Designing a minibinder against the copper chaperone PCu(A)C

The target was PCu(A)C, a bacterial copper chaperone. Its binding site was a surface of strands and flanking loops, where hydrophobic side chains lay among charged ones. The binder was a helical miniprotein of 92 residues.

Target sequence: MLILFWLKNESKTSNFKISLLKKLLIIFFFISCSKKEGIEITNAYGRIGIKGGTSAVFMKIRNYGQIDTLYEVHCDCSEISEIHQTFKEGDKLGMKKVDFIEIKDNFELKPLSYHIMLINLKKDLNENDTIKIELKFKKNGEKLIKIPIKRL

Starting binder: EEEEEEEEEKRRLRIRAKLLMIFDFLQQGEISYEQAKSILQANGLSSLEPAVHKANQYYKQEKKGKKTGKNIDISRFVDKLAEEYFEEQEEQ

This is the structural model for those sequences.
Amino acid sequence: MLILFWLKNESKTSNFKISLLKKLLIIFFFISCSKKEGIEITNAYGRIGIKGGTSAVFMKIRNYGQIDTLYEVHCDCSEISEIHQTFKEGDKLGMKKVDFIEIKDNFELKPLSYHIMLINLKKDLNENDTIKIELKFKKNGEKLIKIPIKRL
Amino acid sequence: EEEEEEEEEKRRLRIRAKLLMIFDFLQQGEISYEQAKSILQANGLSSLEPAVHKANQYYKQEKKGKKTGKNIDISRFVDKLAEEYFEEQEEQ
Repeated sequence: MLILFWLKNESKTSNFKISLLKKLLIIFFFISCSKKEGIEITNAYGRIGIKGGTSAVFMKIRNYGQIDTLYEVHCDCSEISEIHQTFKEGDKLGMKKVDFIEIKDNFELKPLSYHIMLINLKKDLNENDTIKIELKFKKNGEKLIKIPIKRL
Repeated sequence: EEEEEEEEEKRRLRIRAKLLMIFDFLQQGEISYEQAKSILQANGLSSLEPAVHKANQYYKQEKKGKKTGKNIDISRFVDKLAEEYFEEQEEQ
């Protein structure tokens, strides 16, 4: 009687532990695979520069939510912070200041496209320094990020 | 007047910024020398094409033969070029 009860209890406990472990793995799987929210910024970096000169900031922006607008950028490291676009007109490349960027799902700030210009640097930006960039989005609000300064 | 001086200073700073970006793109290989010339032309900076050519030749030589910590200080190079450009424009 007690041996049979013990075997049933042990088997039931073993199956319960396996079922609970599988349930925990499934929950962990869902948590690990859950949809990211808001704005995610990756691969962000700035260029070296000297006081009074210019730097540029590049990054990858992922928007997991509703379409948003990046409308303002700021760094205490420069007198002027602006969003610029490199564009092609026929066989020529041009550059202009733009007022905003619409962020639908993926957007990359890169040398031959959109980038952040830091104009009239207040100090030298040397390799491996870090700077803080403030990004203002209409829906997601302000994002303050720390980025490394790179030579390349 | 004071407002005009501030706008002219901002214009000069933006031209310097464009030059720095062009040289940086060229050094990185993100644009070709021909693309750099096109950007200079589109911005009224064609007189600086010889300087971009010289910088391009320097970058090619550095990639071929030297792995040194000695790099051109591009910011100072561009600042010098920008000042020479603005002085020439004022004389004309």

At the start, the binder's first helix lay across target Thr54, Met95, Met117 and Ile119, with salt bridges to Arg47 and Glu82. Its second helix met target Leu93, and its fourth reached Ile50. All structures and outcomes here were computed, not measured, so real binding may differ.

Step 1 changed binder alanine 42 to histidine, and the binder was now predicted to bind more readily. In the second helix, alanine had only grazed target Leu93, whereas histidine rested against Phe87 and Gly94. The larger ring probably covered surface that a methyl group could not reach. The edit was kept.

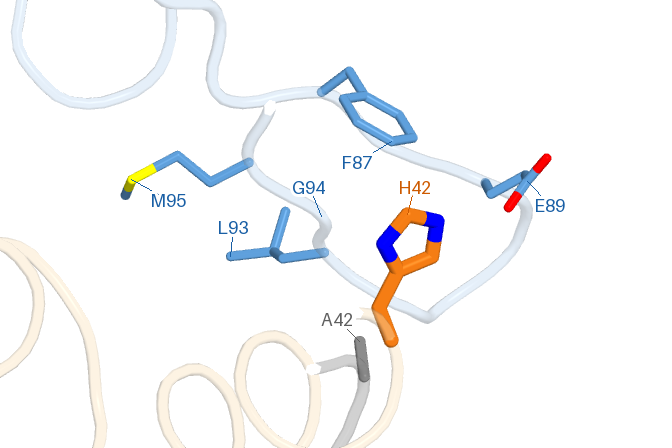
Alanine 42 (gray) to histidine (orange), with target Phe87, Leu93 and Gly94 in blue. In every panel, a dashed line is a polar contact in that particular model; only those that persist from model to model count as bonds in the text.

Step 2 assessed isoleucine 39 to histidine, and the variant was predicted to bind far less strongly than the best design so far. Ile39, also in the second helix, had packed against target Leu93 and Met95, its backbone hydrogen bonded to that of Leu93. The variant could not be placed reliably on the target, so no new contacts could be read. A polar imidazole may have suited this greasy patch poorly. Isoleucine stayed.

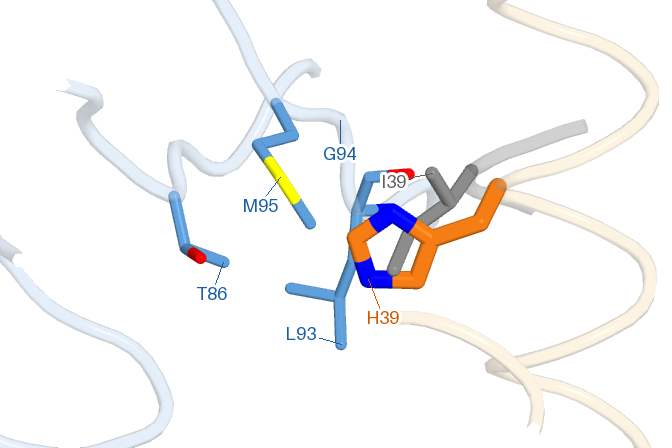
Isoleucine 39 to histidine, with target Leu93, Gly94 and Met95.

In step 3, with leucine 20 to phenylalanine, aspartate 24 to methionine and lysine 70 to methionine, predicted binding ranked above the best design so far. In the first helix, Phe20 kept leucine's contact with target Thr54 but not Gly53. Met24 lay against target Arg47 without aspartate's salt bridge, and position 70 had no steady contact either way. Binder Met21 gained target His115, while binder Glu30 lost its salt bridge to Arg47. Nonpolar packing may have outweighed the lost charge pairs, but no single edit could be credited. All three were kept.

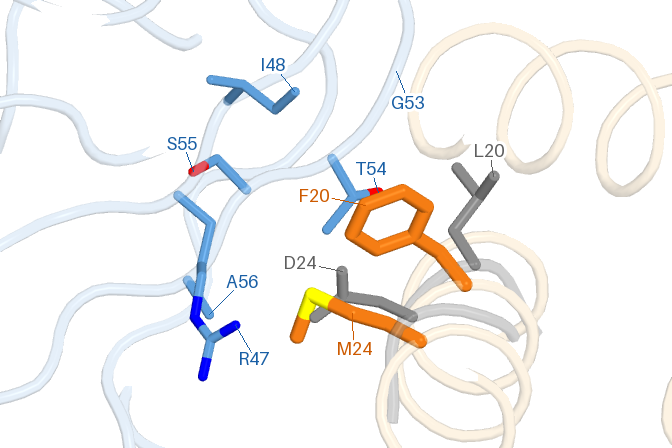
Leucine 20 to phenylalanine and aspartate 24 to methionine, with target Arg47, Gly53 and Thr54.

Step 4 built arginine 14 to tryptophan and isoleucine 31 to tryptophan into the best design so far, giving the weaker predicted binder. In the first helix, Trp14 touched target Glu82 and His84 but lacked arginine's salt bridge to Glu82. In the following loop, Trp31 lay against target Met95 and Leu112, where isoleucine had only brushed Leu112. Binder Lys10, Phe25 and Ser38 each lost packing, suggesting that the added bulk disturbed the surrounding fit. Both edits were dropped.

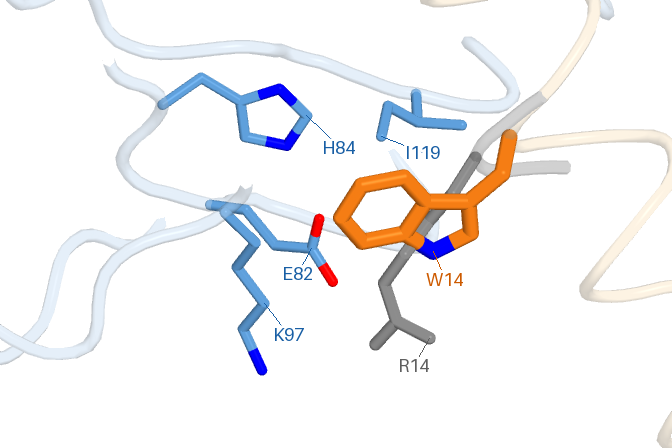
Arginine 14 to tryptophan, with target Glu82 and His84.

In step 5, the effect of glutamate 9 to arginine was to improve predicted binding. Glu9, in the first helix, had no steady partner, whereas Arg9 formed a salt bridge with target Glu79. A long, positive side chain apparently suited this acidic spot, even though binder Glu6 now also sat near Glu79. The edit was carried forward.

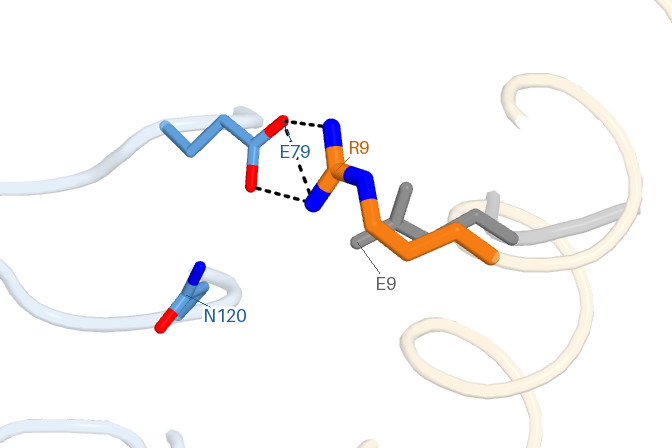
Glutamate 9 to arginine, with target Glu79 and Asn120.

Step 6 combined phenylalanine 25 to tyrosine with aspartate 79 to methionine, and computed affinity improved over the best design so far. In the first helix, Tyr25 kept target Met95 and Pro111, left Phe58 and His115, and gained Leu112, including a hydrogen bond to its backbone. In the fourth helix, Met79 settled on target Ile50 and Gly52, where aspartate had made no lasting contact. Binder Arg16 also regained a hydrogen bond to the Gly52 backbone, lost in step 3. The hydroxyl, the new nonpolar contact or both could have helped, and both edits were kept.

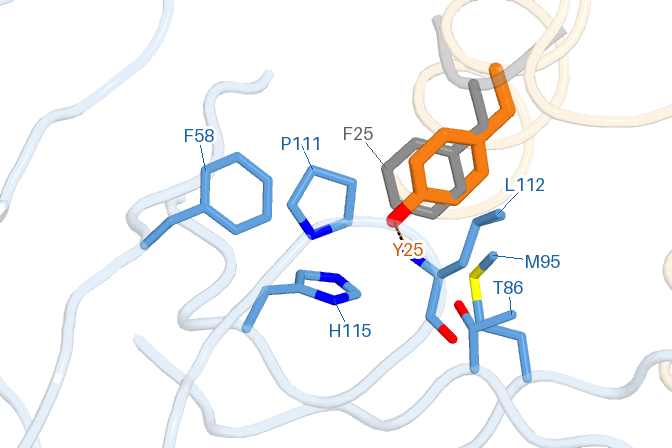
Phenylalanine 25 to tyrosine, with target Met95, Pro111 and Leu112.

Step 7 changed leucine 13 to valine and arginine 14 to methionine, and the binder was now expected to bind far less readily. Position 13 moved from target Asn120 to Ile119. Met14 touched target His84 but gave up Glu82 entirely, and binder Lys10 and Arg16 lost their contacts. Losing a polar partner for Glu82 may have hurt, as may valine's poor fit to helices, but the two could not be separated. Neither edit was kept.

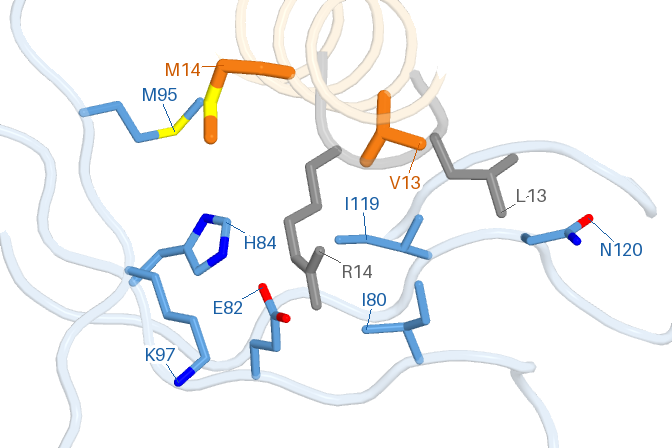
Arginine 14 to methionine and leucine 13 to valine, with target Glu82, His84, Ile119 and Asn120.

Step 8 assessed leucine 13 to histidine, asparagine 71 to aspartate and methionine 79 back to aspartate; in the model, the variant bound less strongly than the best design so far. His13 stayed against target Asn120 and added a hydrogen bond to it. In the fourth helix, Asp71 kept target Ile48 but lost asparagine's hydrogen bond to the Arg151 backbone, while Asp79 left Gly52 and scarcely reached Ile50. Placing carboxylates beside hydrophobic loop residues plausibly cost more than the new bond returned. The edits were discarded.

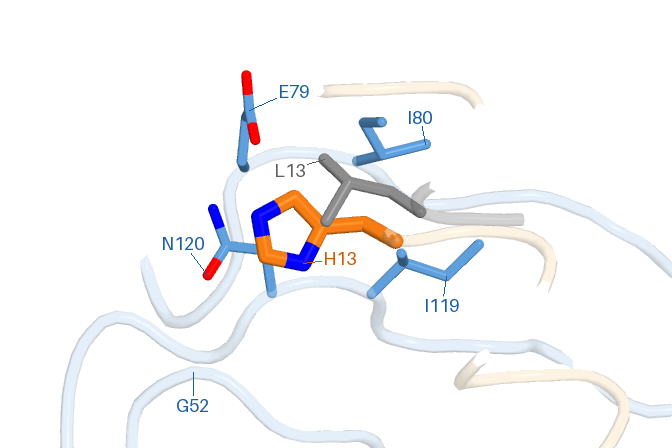
Leucine 13 to histidine, with target Ile119 and Asn120.

In step 9, with methionine 24 to leucine, asparagine 71 to leucine and arginine 76 to valine, predicted binding ranked alongside the best design so far. Leu24 lay against target Arg47 as methionine had, and position 76 still only skimmed Ile50. Leu71 lost both target Ile48 and the bond to Arg151, which suggested that these contacts were dispensable. The edits were not adopted.

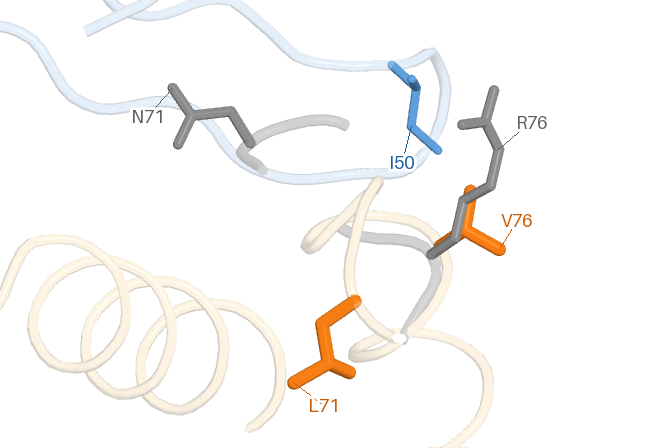
Asparagine 71 to leucine and arginine 76 to valine, with target Ile50 and the old binder laid onto the new pose.

Step 10 built arginine 14 to tyrosine into the best design so far, and the predicted binder was neither clearly stronger nor weaker. Tyr14 replaced the salt bridge to target Glu82 with a hydrogen bond and added packing against His84 and Ile119. A positive charge therefore seemed unnecessary when other contacts made up for it. Binder Lys10 and Arg16 lost their contacts here too, so those losses alone were unlikely to explain step 7. Arginine stayed.

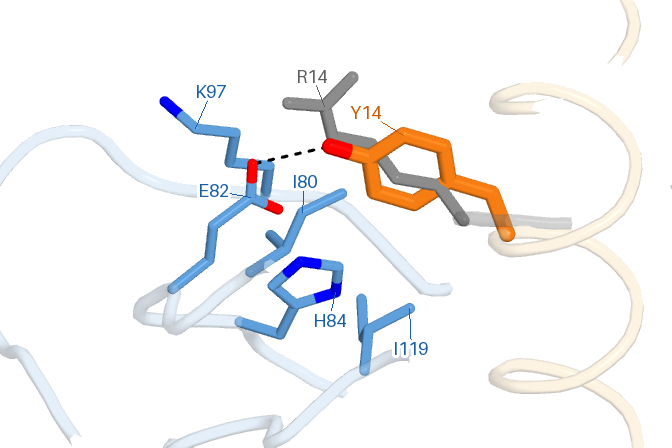
Arginine 14 to tyrosine, with target Glu82, His84 and Ile119.

In step 11, isoleucine 39 to leucine did essentially nothing to predicted binding. Leucine covered the same target residues, Leu93, Gly94 and Met95, without the backbone hydrogen bond to Leu93. Binder His42 gained contact with Met95 as binder Asn43 lost its bond to that residue's backbone. Similar hydrophobic coverage apparently sufficed, and isoleucine was retained.

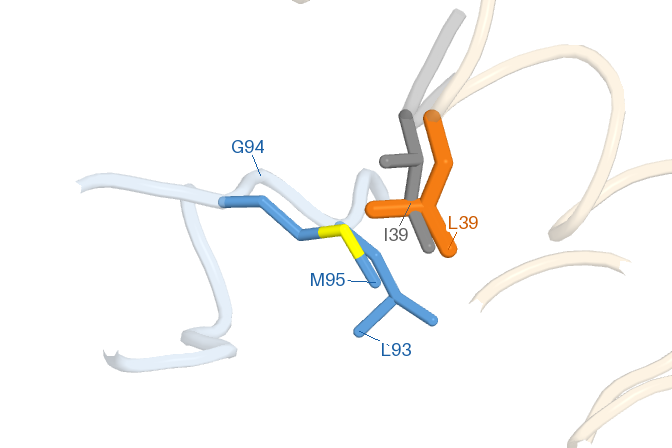
Isoleucine 39 to leucine, with target Leu93, Gly94 and Met95.

Step 12 combined arginine 16 to methionine, phenylalanine 20 back to leucine and glutamate 30 to phenylalanine, and computed affinity was on par with the best design so far. Met16 lost the hydrogen bond to target Gly52, Leu20 touched Gly53 as well as Thr54, and Phe30, in the loop, added Pro111 to its contact with Leu112. Extra packing may have offset the lost bond. None of the edits was kept.

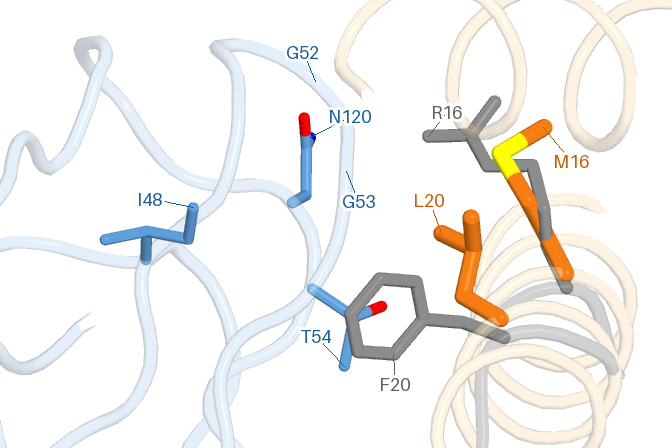
Phenylalanine 20 to leucine and arginine 16 to methionine, with target Gly52, Gly53 and Thr54.

Step 13 paired isoleucine 39 to leucine with arginine 76 to lysine, and the binder was expected to bind about as before. Leu39 repeated the contact changes of step 11. Lys76, like arginine, was positive and hardly met target Ile50, so it probably changed little. Both edits were set aside.

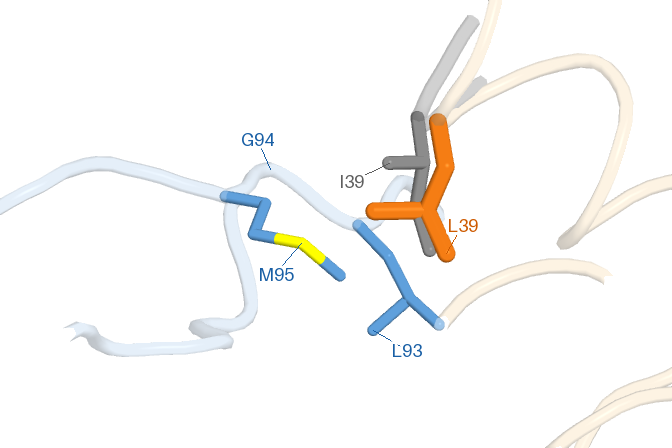
Isoleucine 39 to leucine, beside target Leu93, Gly94 and Met95.

Step 14 assessed alanine 17 to arginine, phenylalanine 20 to tyrosine and asparagine 71 to glycine, and the variant was predicted to bind far less strongly than the best design so far. Ala17 had nestled against target Thr54, Met117 and Ile119. Arg17 left Thr54, reached His84 and formed a salt bridge with Glu82, while the pose shifted and binder Arg14 lost Glu82. Tyr20 gained a hydrogen bond to target Arg47, and Gly71 lost asparagine's contacts. Crowding at position 17 was a plausible cause, although glycine could also have weakened the fourth helix. The edits were dropped.

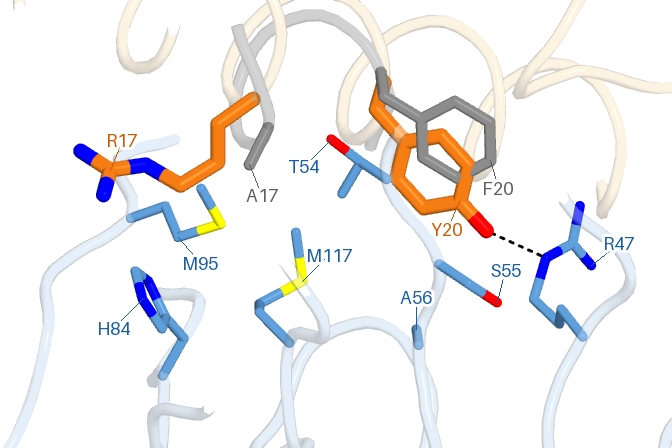
Alanine 17 to arginine and phenylalanine 20 to tyrosine, with target Arg47, Thr54, His84 and Met117.

In step 15, with isoleucine 39 to tyrosine, predicted binding ranked alongside the best design so far. Tyr39 kept only target Met95, and binder Gln35 and Ser38 lost their hold on Leu93. New packing, including binder Ile22 against Met95, may have compensated. Since this larger ring was tolerated, size alone seemed not to explain the histidine result in step 2. Isoleucine again stayed.

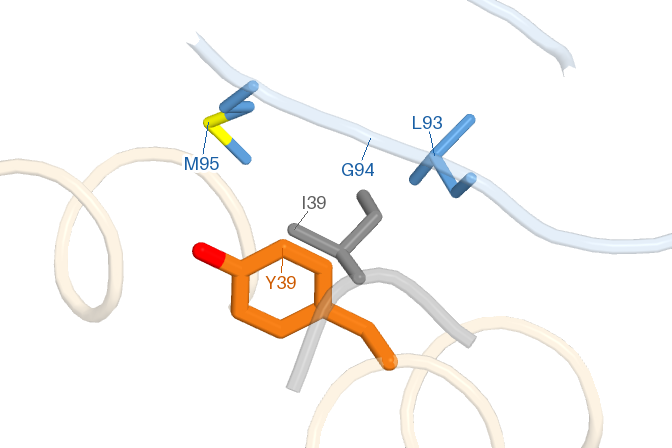
Isoleucine 39 to tyrosine, with target Leu93, Gly94 and Met95.

The best design overall came from step 6 and carried Arg9, Phe20, Met24, Tyr25, His42, Met70 and Met79. Its predicted binding was far better than that of the starting binder, and its interface was modelled with confidence.

Final binder: EEEEEEEERKRRLRIRAKLFMIFMYLQQGEISYEQAKSILQHNGLSSLEPAVHKANQYYKQEKKGKKTGMNIDISRFVMKLAEEYFEEQEEQ

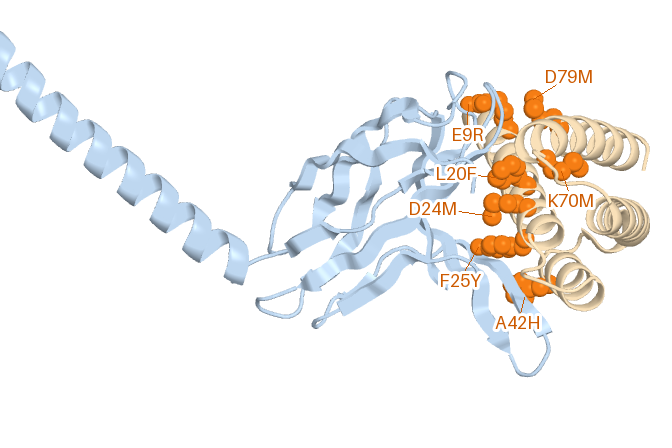
The final complex, with the target pale blue, the binder pale orange and side chains that differ from the start as orange spheres.

The predictions favored a first helix with small Ala17 and hydrophobic Met21 against the target's strands around Met117. Beside them, they favored partners for the target's acids: arginine at binder position 9 for Glu79, and arginine or tyrosine at 14 for Glu82. Histidine at binder position 42 extended the interface to target Phe87, while position 39 accepted isoleucine, leucine or tyrosine against Met95. Support came only from combined edits for nonpolar residues at binder positions 20 and 24, tyrosine at 25 toward target Leu112, and methionine at 79 toward Ile50.

The clearest thing to avoid was histidine at binder position 39. The predictions also disfavored combinations that put arginine at 17, placed tryptophans at 14 and 31, or replaced Leu13 while removing either the partner for target Glu82 or the binder's Met79. Each of these combinations made new contacts, so an added contact had to be weighed against what the rest of the interface gave up.